A phenylalanine on a loop, in the company of tyrosines and leucines, marks the binding site on this target, a lipase domain-containing protein from Pierini. The binder is a 79-residue helical miniprotein. All structures and binding outcomes described here are computed, not measured.

Target: MKEFLIIITLTLVGTSTCLIDRIANPDLGVSSGLLPYCPGVEKNSTFTRETLNRFHMRIYSLTEHGVEIQKDYPIESFFTHIVRDKLFDLKKKTVVYAEAYYDSTFDPLNKKIASLYCNMGYNVLISETLTVLSRHYPKSVRLSRAVGLKIGELLVKLVDNGLDVANLELVGMSIGAHVISYAAKHLIAVRGKKAFKLTGLDPAGPCFRNQPPDEIFSSQDAERVSAIHTNIDVFGMSRAFGQVDFYVNGGEFQPGALPDPVCLAVCSHIKALEYYTHILQYPRSFIGVKCDSIQDARLSKCFGNKERNLAGPLTDFSKPGIYYLPTKLEYPYYAGEEGLVPENEPFEKYTLQVNSEDVYVA

Starting binder: GKKEVFLAHLLFDLYVAYTMFYLMFKRLAAVSDPDSDDGKEYKRLATNPAALAEFTLDFKKKDNPGAFDPKSFYSDDDN

Here is the predicted structure of the unmutated complex.
Amino acid sequence: MKEFLIIITLTLVGTSTCLIDRIANPDLGVSSGLLPYCPGVEKNSTFTRETLNRFHMRIYSLTEHGVEIQKDYPIESFFTHIVRDKLFDLKKKTVVYAEAYYDSTFDPLNKKIASLYCNMGYNVLISETLTVLSRHYPKSVRLSRAVGLKIGELLVKLVDNGLDVANLELVGMSIGAHVISYAAKHLIAVRGKKAFKLTGLDPAGPCFRNQPPDEIFSSQDAERVSAIHTNIDVFGMSRAFGQVDFYVNGGEFQPGALPDPVCLAVCSHIKALEYYTHILQYPRSFIGVKCDSIQDARLSKCFGNKERNLAGPLTDFSKPGIYYLPTKLEYPYYAGEEGLVPENEPFEKYTLQVNSEDVYVA
Amino acid sequence: GKKEVFLAHLLFDLYVAYTMFYLMFKRLAAVSDPDSDDGKEYKRLATNPAALAEFTLDFKKKDNPGAFDPKSFYSDDDN
């Protein structure tokens, strides 16, 4: 088992480095990452009744004693249940979170997102997509548009019944970033309304890289759109999507993720969600420096710029662009202003830390 | 080529599925260990939501009538 996974991971890393055809002109918009071409993913999809009945939304709420309660309903009847059971407060901000491929709300990381937003006073809705986005990956990509449509239909019901879009945010991890984009596009198409904010957490690259702009996460999907990039050539996507995009440690790999031999590139991808949970907890501590290009971010060549931005709830959308965001290896990961100097470059600092003893006795 | 793309698709599904479940079970184990950093953090969130408010400052104040100022989220408090 471990040897097979090591071989797969080394193949994927080797494939990524061999497939990093450095696009000299990012204005061409063509990415050469993992799985750039997936024929047939543009074709339509729909649900059988049985599949749709297994597609649930989950709402999280707090009791007066601070205990989280969670309720789970099929997406088609979800609106009726939350209204009847008085689980949704129109005066609160609302966040809709869409999960990654093969992700589940049983994962404590998804519970943590829910708890963080509940404690911030949000209605929290999470799409339970394991039952629908766990098919052969190109089929799951194809189905993700239908998943987004169902969420979009729910958003339309909420808005028609008093939800103010100025209080609506959506967050998506990986394929979930494109799912929330499809939901937001539907709301725009049928009601002409934009959510307050969309956040993409390392939006998925495989099978999306060559799709037209109206079929992926984009800056037109909400009033405010931001993305956090952590694995841009393998499971993520290099293109800047939002008005404000953060390339964490350059966006390619995360230095603390590679010591886990099972996880390798996937851990760099998932770091976007892990960082986001800490960004929500420390909203003034994840400070990015503006870059002139994605290539400058990859190469850690942005430190001469003076313009700063915060990742997360305090992002300044009057300062659009690409930002290099340094993190530390250890919890709680934020680097603050200290991280914005070349001497604290995290890959170099990690290597120096590994070699910290004066004499290595082998 | 086409063979490398086919192999990438096949291995992608298996690797990603396995890795996502591996990570989930790893986190479930960490939450069960009260001495781990992840276990301590998840326990704080599950049993004391007020501890989280100390880091993000007063988000619930915006929902209270006496603190009904949308700008209080932006105003002054650091963690």

That phenylalanine is the target's F235, and the binder's helix 1 lies across it. Each round makes substitutions in the binder and is compared with the reference, the best design up to that point.

Round 1. M20 in helix 1 rests on target Y102, D103 and I270, and Y42 in helix 2 on target P108 and K112. What do M20F and Y42E do?

Result: Predicted binding is reduced, and the starting design remains the reference. The variant cannot be placed reliably. A rigid ring may fit poorly where methionine can bend, or glutamate may forfeit the tyrosine's packing.

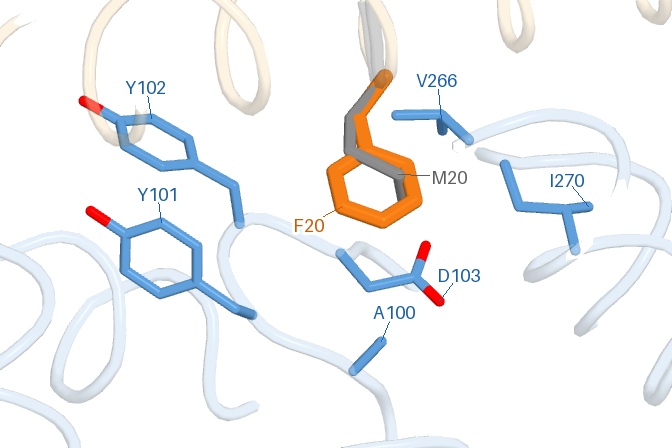
M20F near target Y102, D103 and I270, with the old side chain gray, the new one orange and target residues blue. These views use one predicted model apiece and draw its polar contacts as dashes; the text follows the consensus of the predictions, so the two can differ.

Round 2. K3 in helix 1 has no stable contact, while L52 in helix 3 lies against target L116 and N119. How do K3L and L52G fare?

Result: The pair is predicted to be beneficial and enters the reference. L3 has no stable contact either, G52 only grazes target N119, and binder R27 loses its salt bridge to target E274. The contacts do not explain the gain.

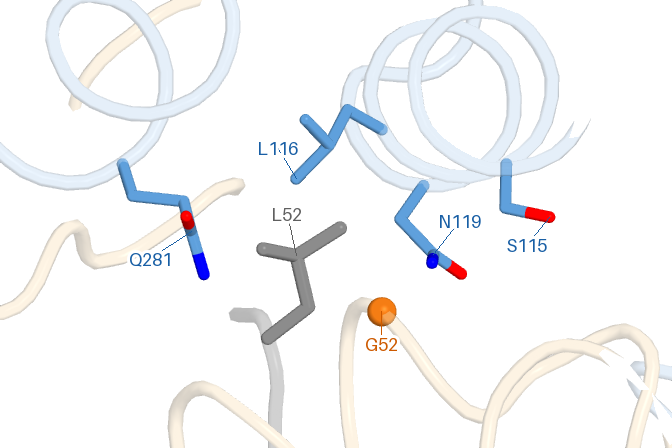
L52G beside target L116 and N119.

Round 3. In helix 1, H9 touches target L35 and H136, and D13 hydrogen-bonds to target H136 and the Y137 backbone. What follows from H9Y with D13T?

Result: Predicted binding is essentially unchanged, so neither is kept. In a shifted pose, Y9 adds target C38 and P138, while T13 bonds to target Y101 and the Y137 backbone. A hydroxyl can apparently stand in for the carboxylate here.

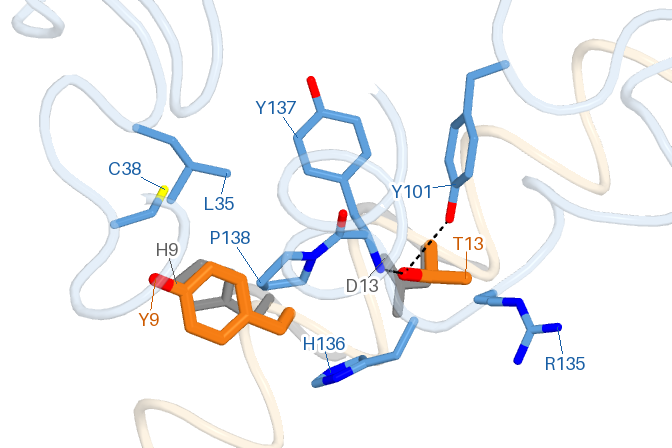
H9Y and D13T among target L35, Y101, H136, Y137 and P138.

Round 4. In helix 4, F73 meets target M120, Y122 and P313, and Y74 meets target K93. What is the effect of F73N and Y74T?

Result: They are predicted to be neutral, and the reference stands. The binder shifts, with N73 skimming target K93 and T74 lacking a steady partner. The rings seem to contribute little in this pose, though new polar contacts elsewhere may compensate.

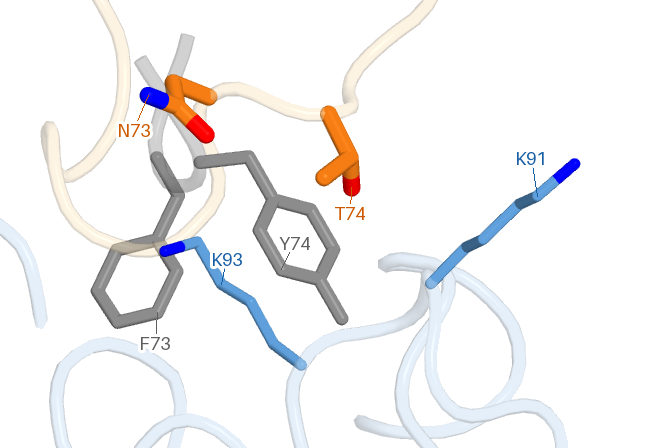
F73N and Y74T near target K91 and K93, with the old binder overlaid on the new pose.

Round 5. R27 in helix 1 forms a salt bridge with target D107 and lies along P108 and L109. How does R27V compare?

Result: It is predicted to be severely damaging and is discarded. No dependable pose emerges. Short, uncharged valine cannot pair with the aspartate, which suggests that arginine's charge and reach anchor this end of the helix.

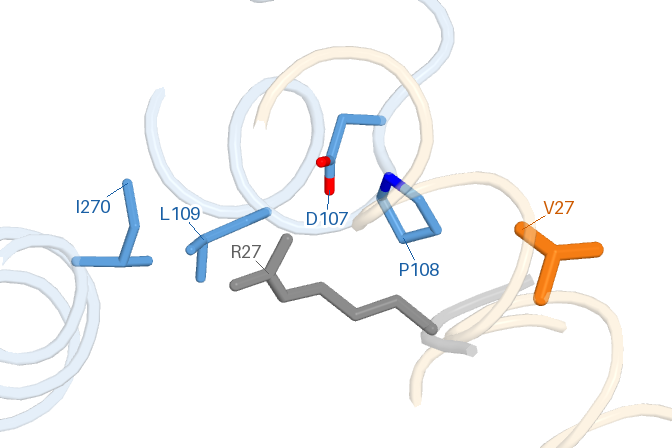
R27V overlaid on the earlier pose, near target D107, P108 and L109.

Round 6. The binder's loop residue F68 contacts target M120, and Y74 contacts target K93. What happens with F68V and Y74W?

Result: Both are predicted to be tolerated, and the reference is retained. The pose moves, V68 brushes target K91, and W74 finds no lasting contact. These aromatic contacts again look dispensable.

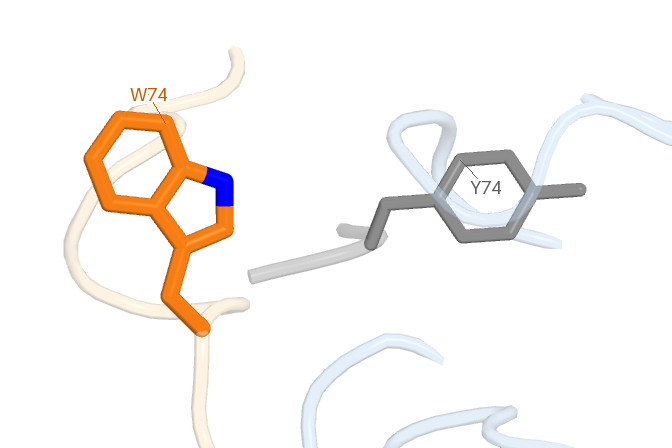
Y74W with the old binder overlaid on the new pose and no target residue near enough to draw.

Round 7. F55 in helix 3 lightly touches target Q281, and N64 in a binder loop has no steady partner. Do F55Y and N64S matter?

Result: Predicted binding stays about the same, and neither is adopted. The binder shifts and Y55 settles against target Q281 and P283, while S64 remains free. Extra packing on this patch appears to be worth little.

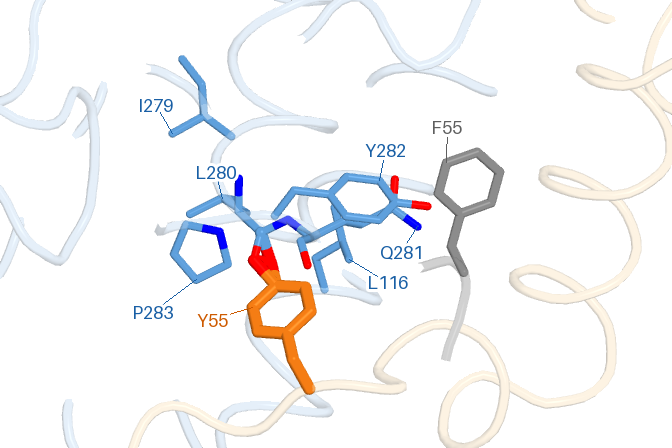
F55Y near target Q281 and P283, with the old binder overlaid on the new pose.

Round 8. D13 bonds to target H136 and the Y137 backbone, whereas F59 in helix 3 makes no stable contact. What comes of D13A with F59I?

Result: The variant is far inferior by the score and is dropped. Its placement is uncertain. Alanine cannot make the side-chain hydrogen bonds that aspartate and threonine do, a plausible cause, although F59I may contribute.

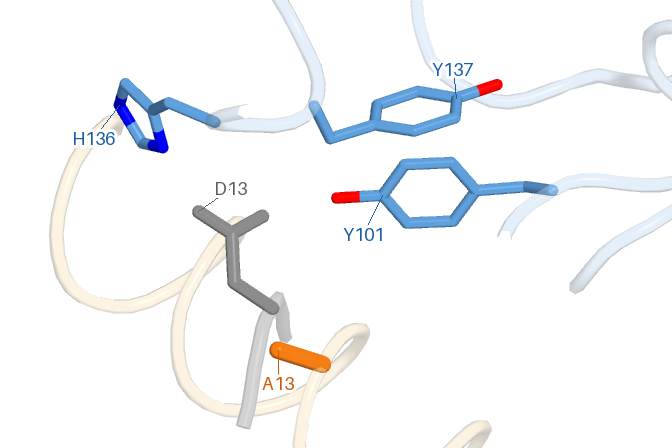
D13A overlaid on the earlier pose, near target Y101, H136 and Y137.

Round 9. H9 touches target L35 and H136. Y15, also in helix 1, sits on target F235 and V266 and bonds to the C263 backbone. How do H9Y and Y15F perform?

Result: The predicted effect is neutral, leaving the reference in place. As the pose shifts, Y9 adds target P138, and F15 rests on target L264 and V266. Nonpolar packing may offset the lost hydrogen bond.

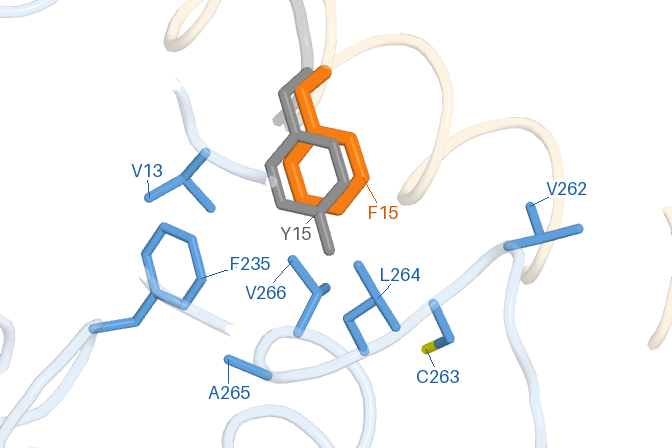
Y15F beside target F235, C263, L264 and V266.

Round 10. F21 in helix 1 leans on target Y102, and R27 pairs with target D107. What do F21I and R27K bring?

Result: Together they are expected to hurt and are not kept. The modelled pose is unreliable. Lysine retains the charge but may not reproduce arginine's hydrogen-bonding geometry, and losing the ring at 21 could equally be responsible.

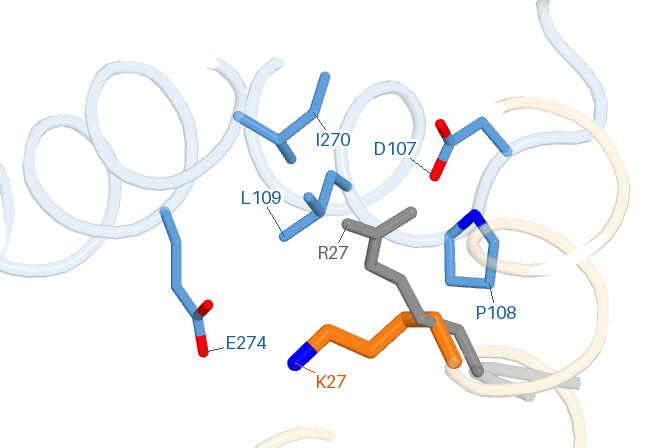
R27K near target D107, P108, L109 and E274.

Round 11. F12 in helix 1 nestles among target L34, L35, Y137, P206 and F235, and R27 bridges to target D107. What about F12I with R27V?

Result: Predicted binding is greatly reduced, with no trustworthy pose, and the reference holds. R27V alone has a large effect, so the cost of F12I cannot be read from this round.

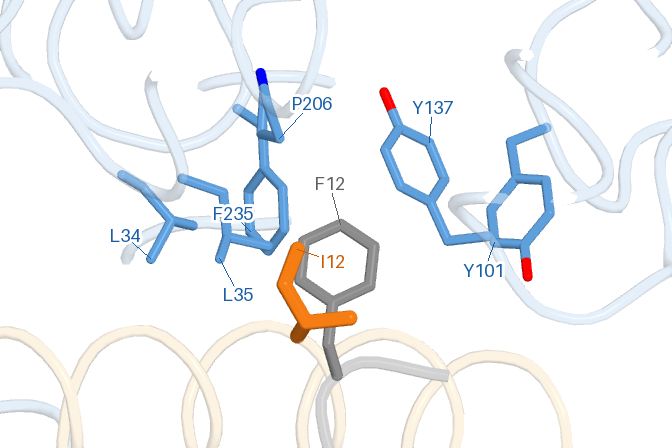
F12I among target L34, L35, Y137, P206 and F235.

Round 12. K26 in helix 1 forms a salt bridge with target D260, and F59 has no steady contact. How do K26R and F59V fare?

Result: They are predicted to be tolerated but are not carried forward. R26 keeps the bridge and V59 stays free, so either positive side chain seems to serve at 26.

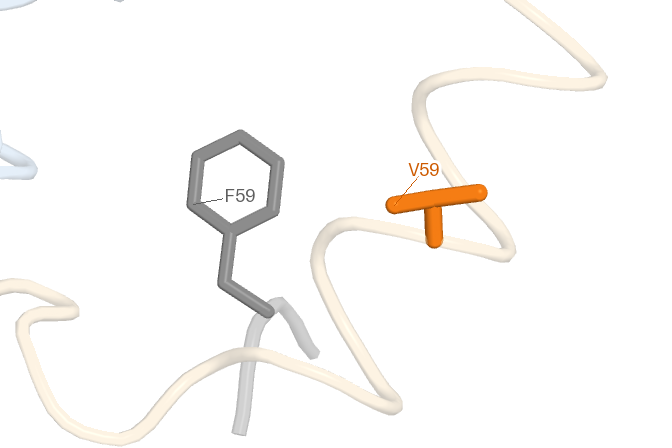
F59V with the old binder overlaid on the new pose and no target residue within drawing range.

Round 13. Y15 engages target F235, V266 and the C263 backbone. What does Y15T do alone?

Result: Predicted binding is about unchanged, as is the reference. T15 makes no stable contact, but the pose shifts and binder L23 reaches target C267. The ring seems dispensable despite its contacts, perhaps because the helix can resettle.

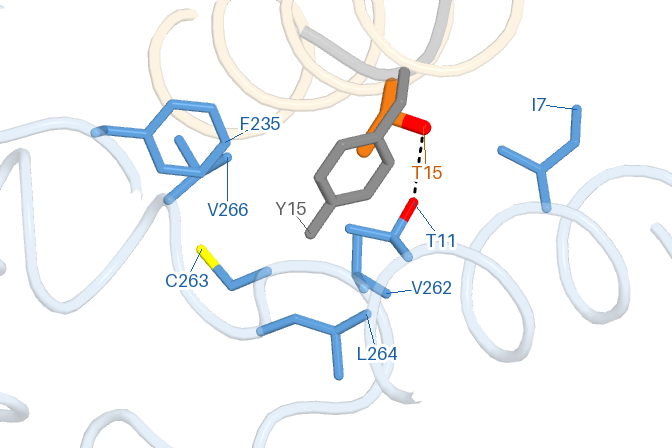
Y15T near target F235, C263 and V266.

Round 14. In helix 3, G52 grazes target N119 and D63 has no lasting contact. What follows from G52L and D63N?

Result: The variant is far superior by the score and becomes the reference. The restored L52 has no steady partner, and N63 just brushes target T131 and S134. The pose shifts, with binder H9 gaining target P138 and D13 trading target H136 and Y137 for Y102. Removing a negative charge may favor this arrangement, but neither substitution is tested alone.

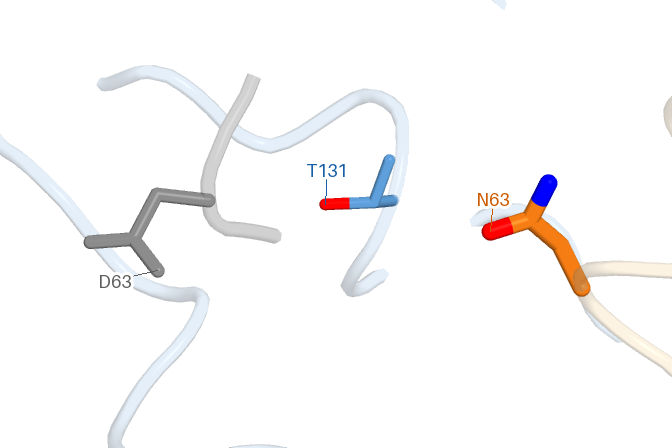
D63N near target T131, with the old binder overlaid on the new pose.

Round 15. In helix 1, V5 now touches target Y37 and P39, while Y15 meets target V266 and bonds to the V262 and C263 backbone. How do V5T and Y15F compare?

Result: They are predicted to be neutral and are left out. T5 retains only target P39, and F15 lies against target I7, L264 and V266. The tyrosine's hydroxyl again appears optional.

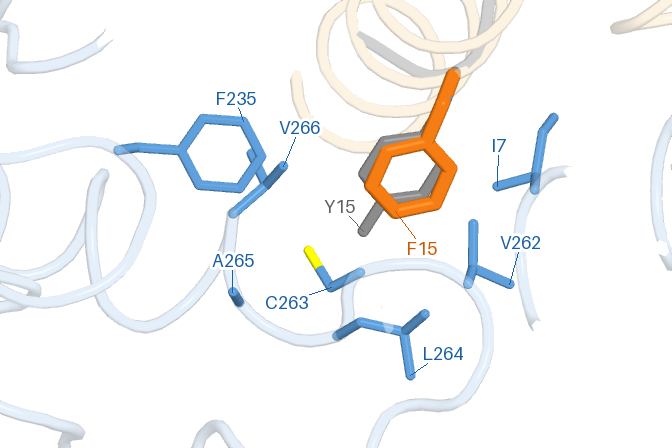
Y15F beside target I7, L264 and V266.

Round 16. K60 in helix 3 hydrogen-bonds to target Y102. What is the effect of K60I?

Result: It is expected to help and is kept. I60 only skims target Y102, and binder D13 lets go of that residue too. Meanwhile binder F12 regains target P206, and binder S72 bonds to target H136. The benefit may come from these adjustments more than from isoleucine's own contact.

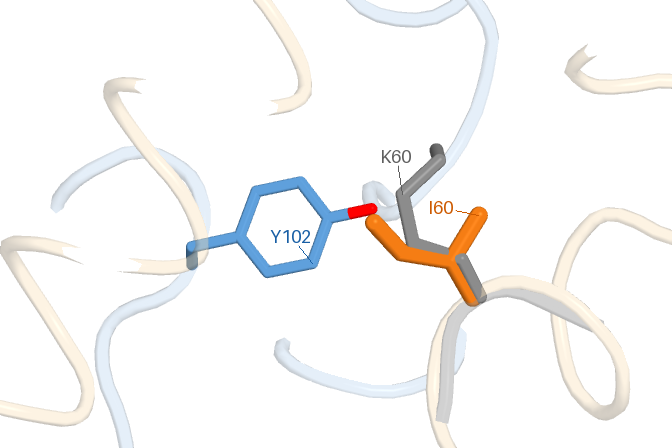
K60I beside target Y102.

The best design is that of round 16, which carries K3L, K60I and D63N. Its predicted binding is greatly improved over the start, and its interface is modelled with confidence.

Final binder: GKLEVFLAHLLFDLYVAYTMFYLMFKRLAAVSDPDSDDGKEYKRLATNPAALAEFTLDFIKKNNPGAFDPKSFYSDDDN

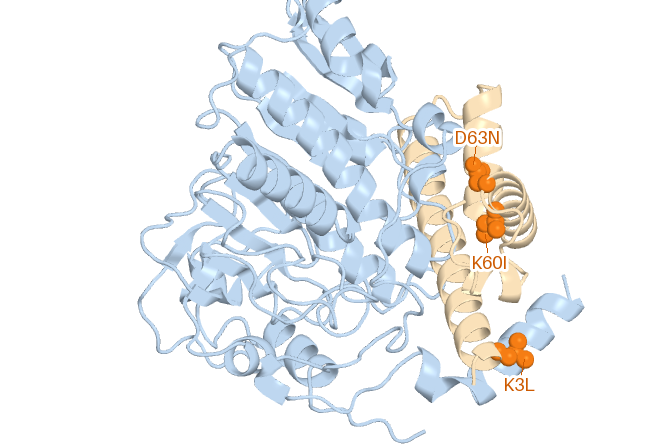
The final complex, with the target pale blue, the binder pale orange and side chains that differ from the start as orange spheres.

The predictions favor a largely nonpolar helix 1 with polar anchors. The clearest is arginine at 27, paired with target D107. Position 13 appears to need a hydrogen-bonding side chain, such as aspartate or threonine, facing target Y101 and the Y137 backbone. Binder F12 fills the pocket by target F235, and M20 and F21 cover target Y102. These are reasonable to retain, though none is tested alone. Positions 9, 15 and 26 accept the alternatives tried.

In helix 3, the predictions favor isoleucine over lysine at 60, and asparagine at 63 together with leucine at 52. In the final pose, binder F73 rests on target P39, H136 and P138, and the acidic tail pairs with target K43 and R142, so the earlier tolerance in helix 4 may no longer apply. Above all, avoid valine at 27, and be wary of the pairs D13A with F59I, M20F with Y42E, and F21I with R27K.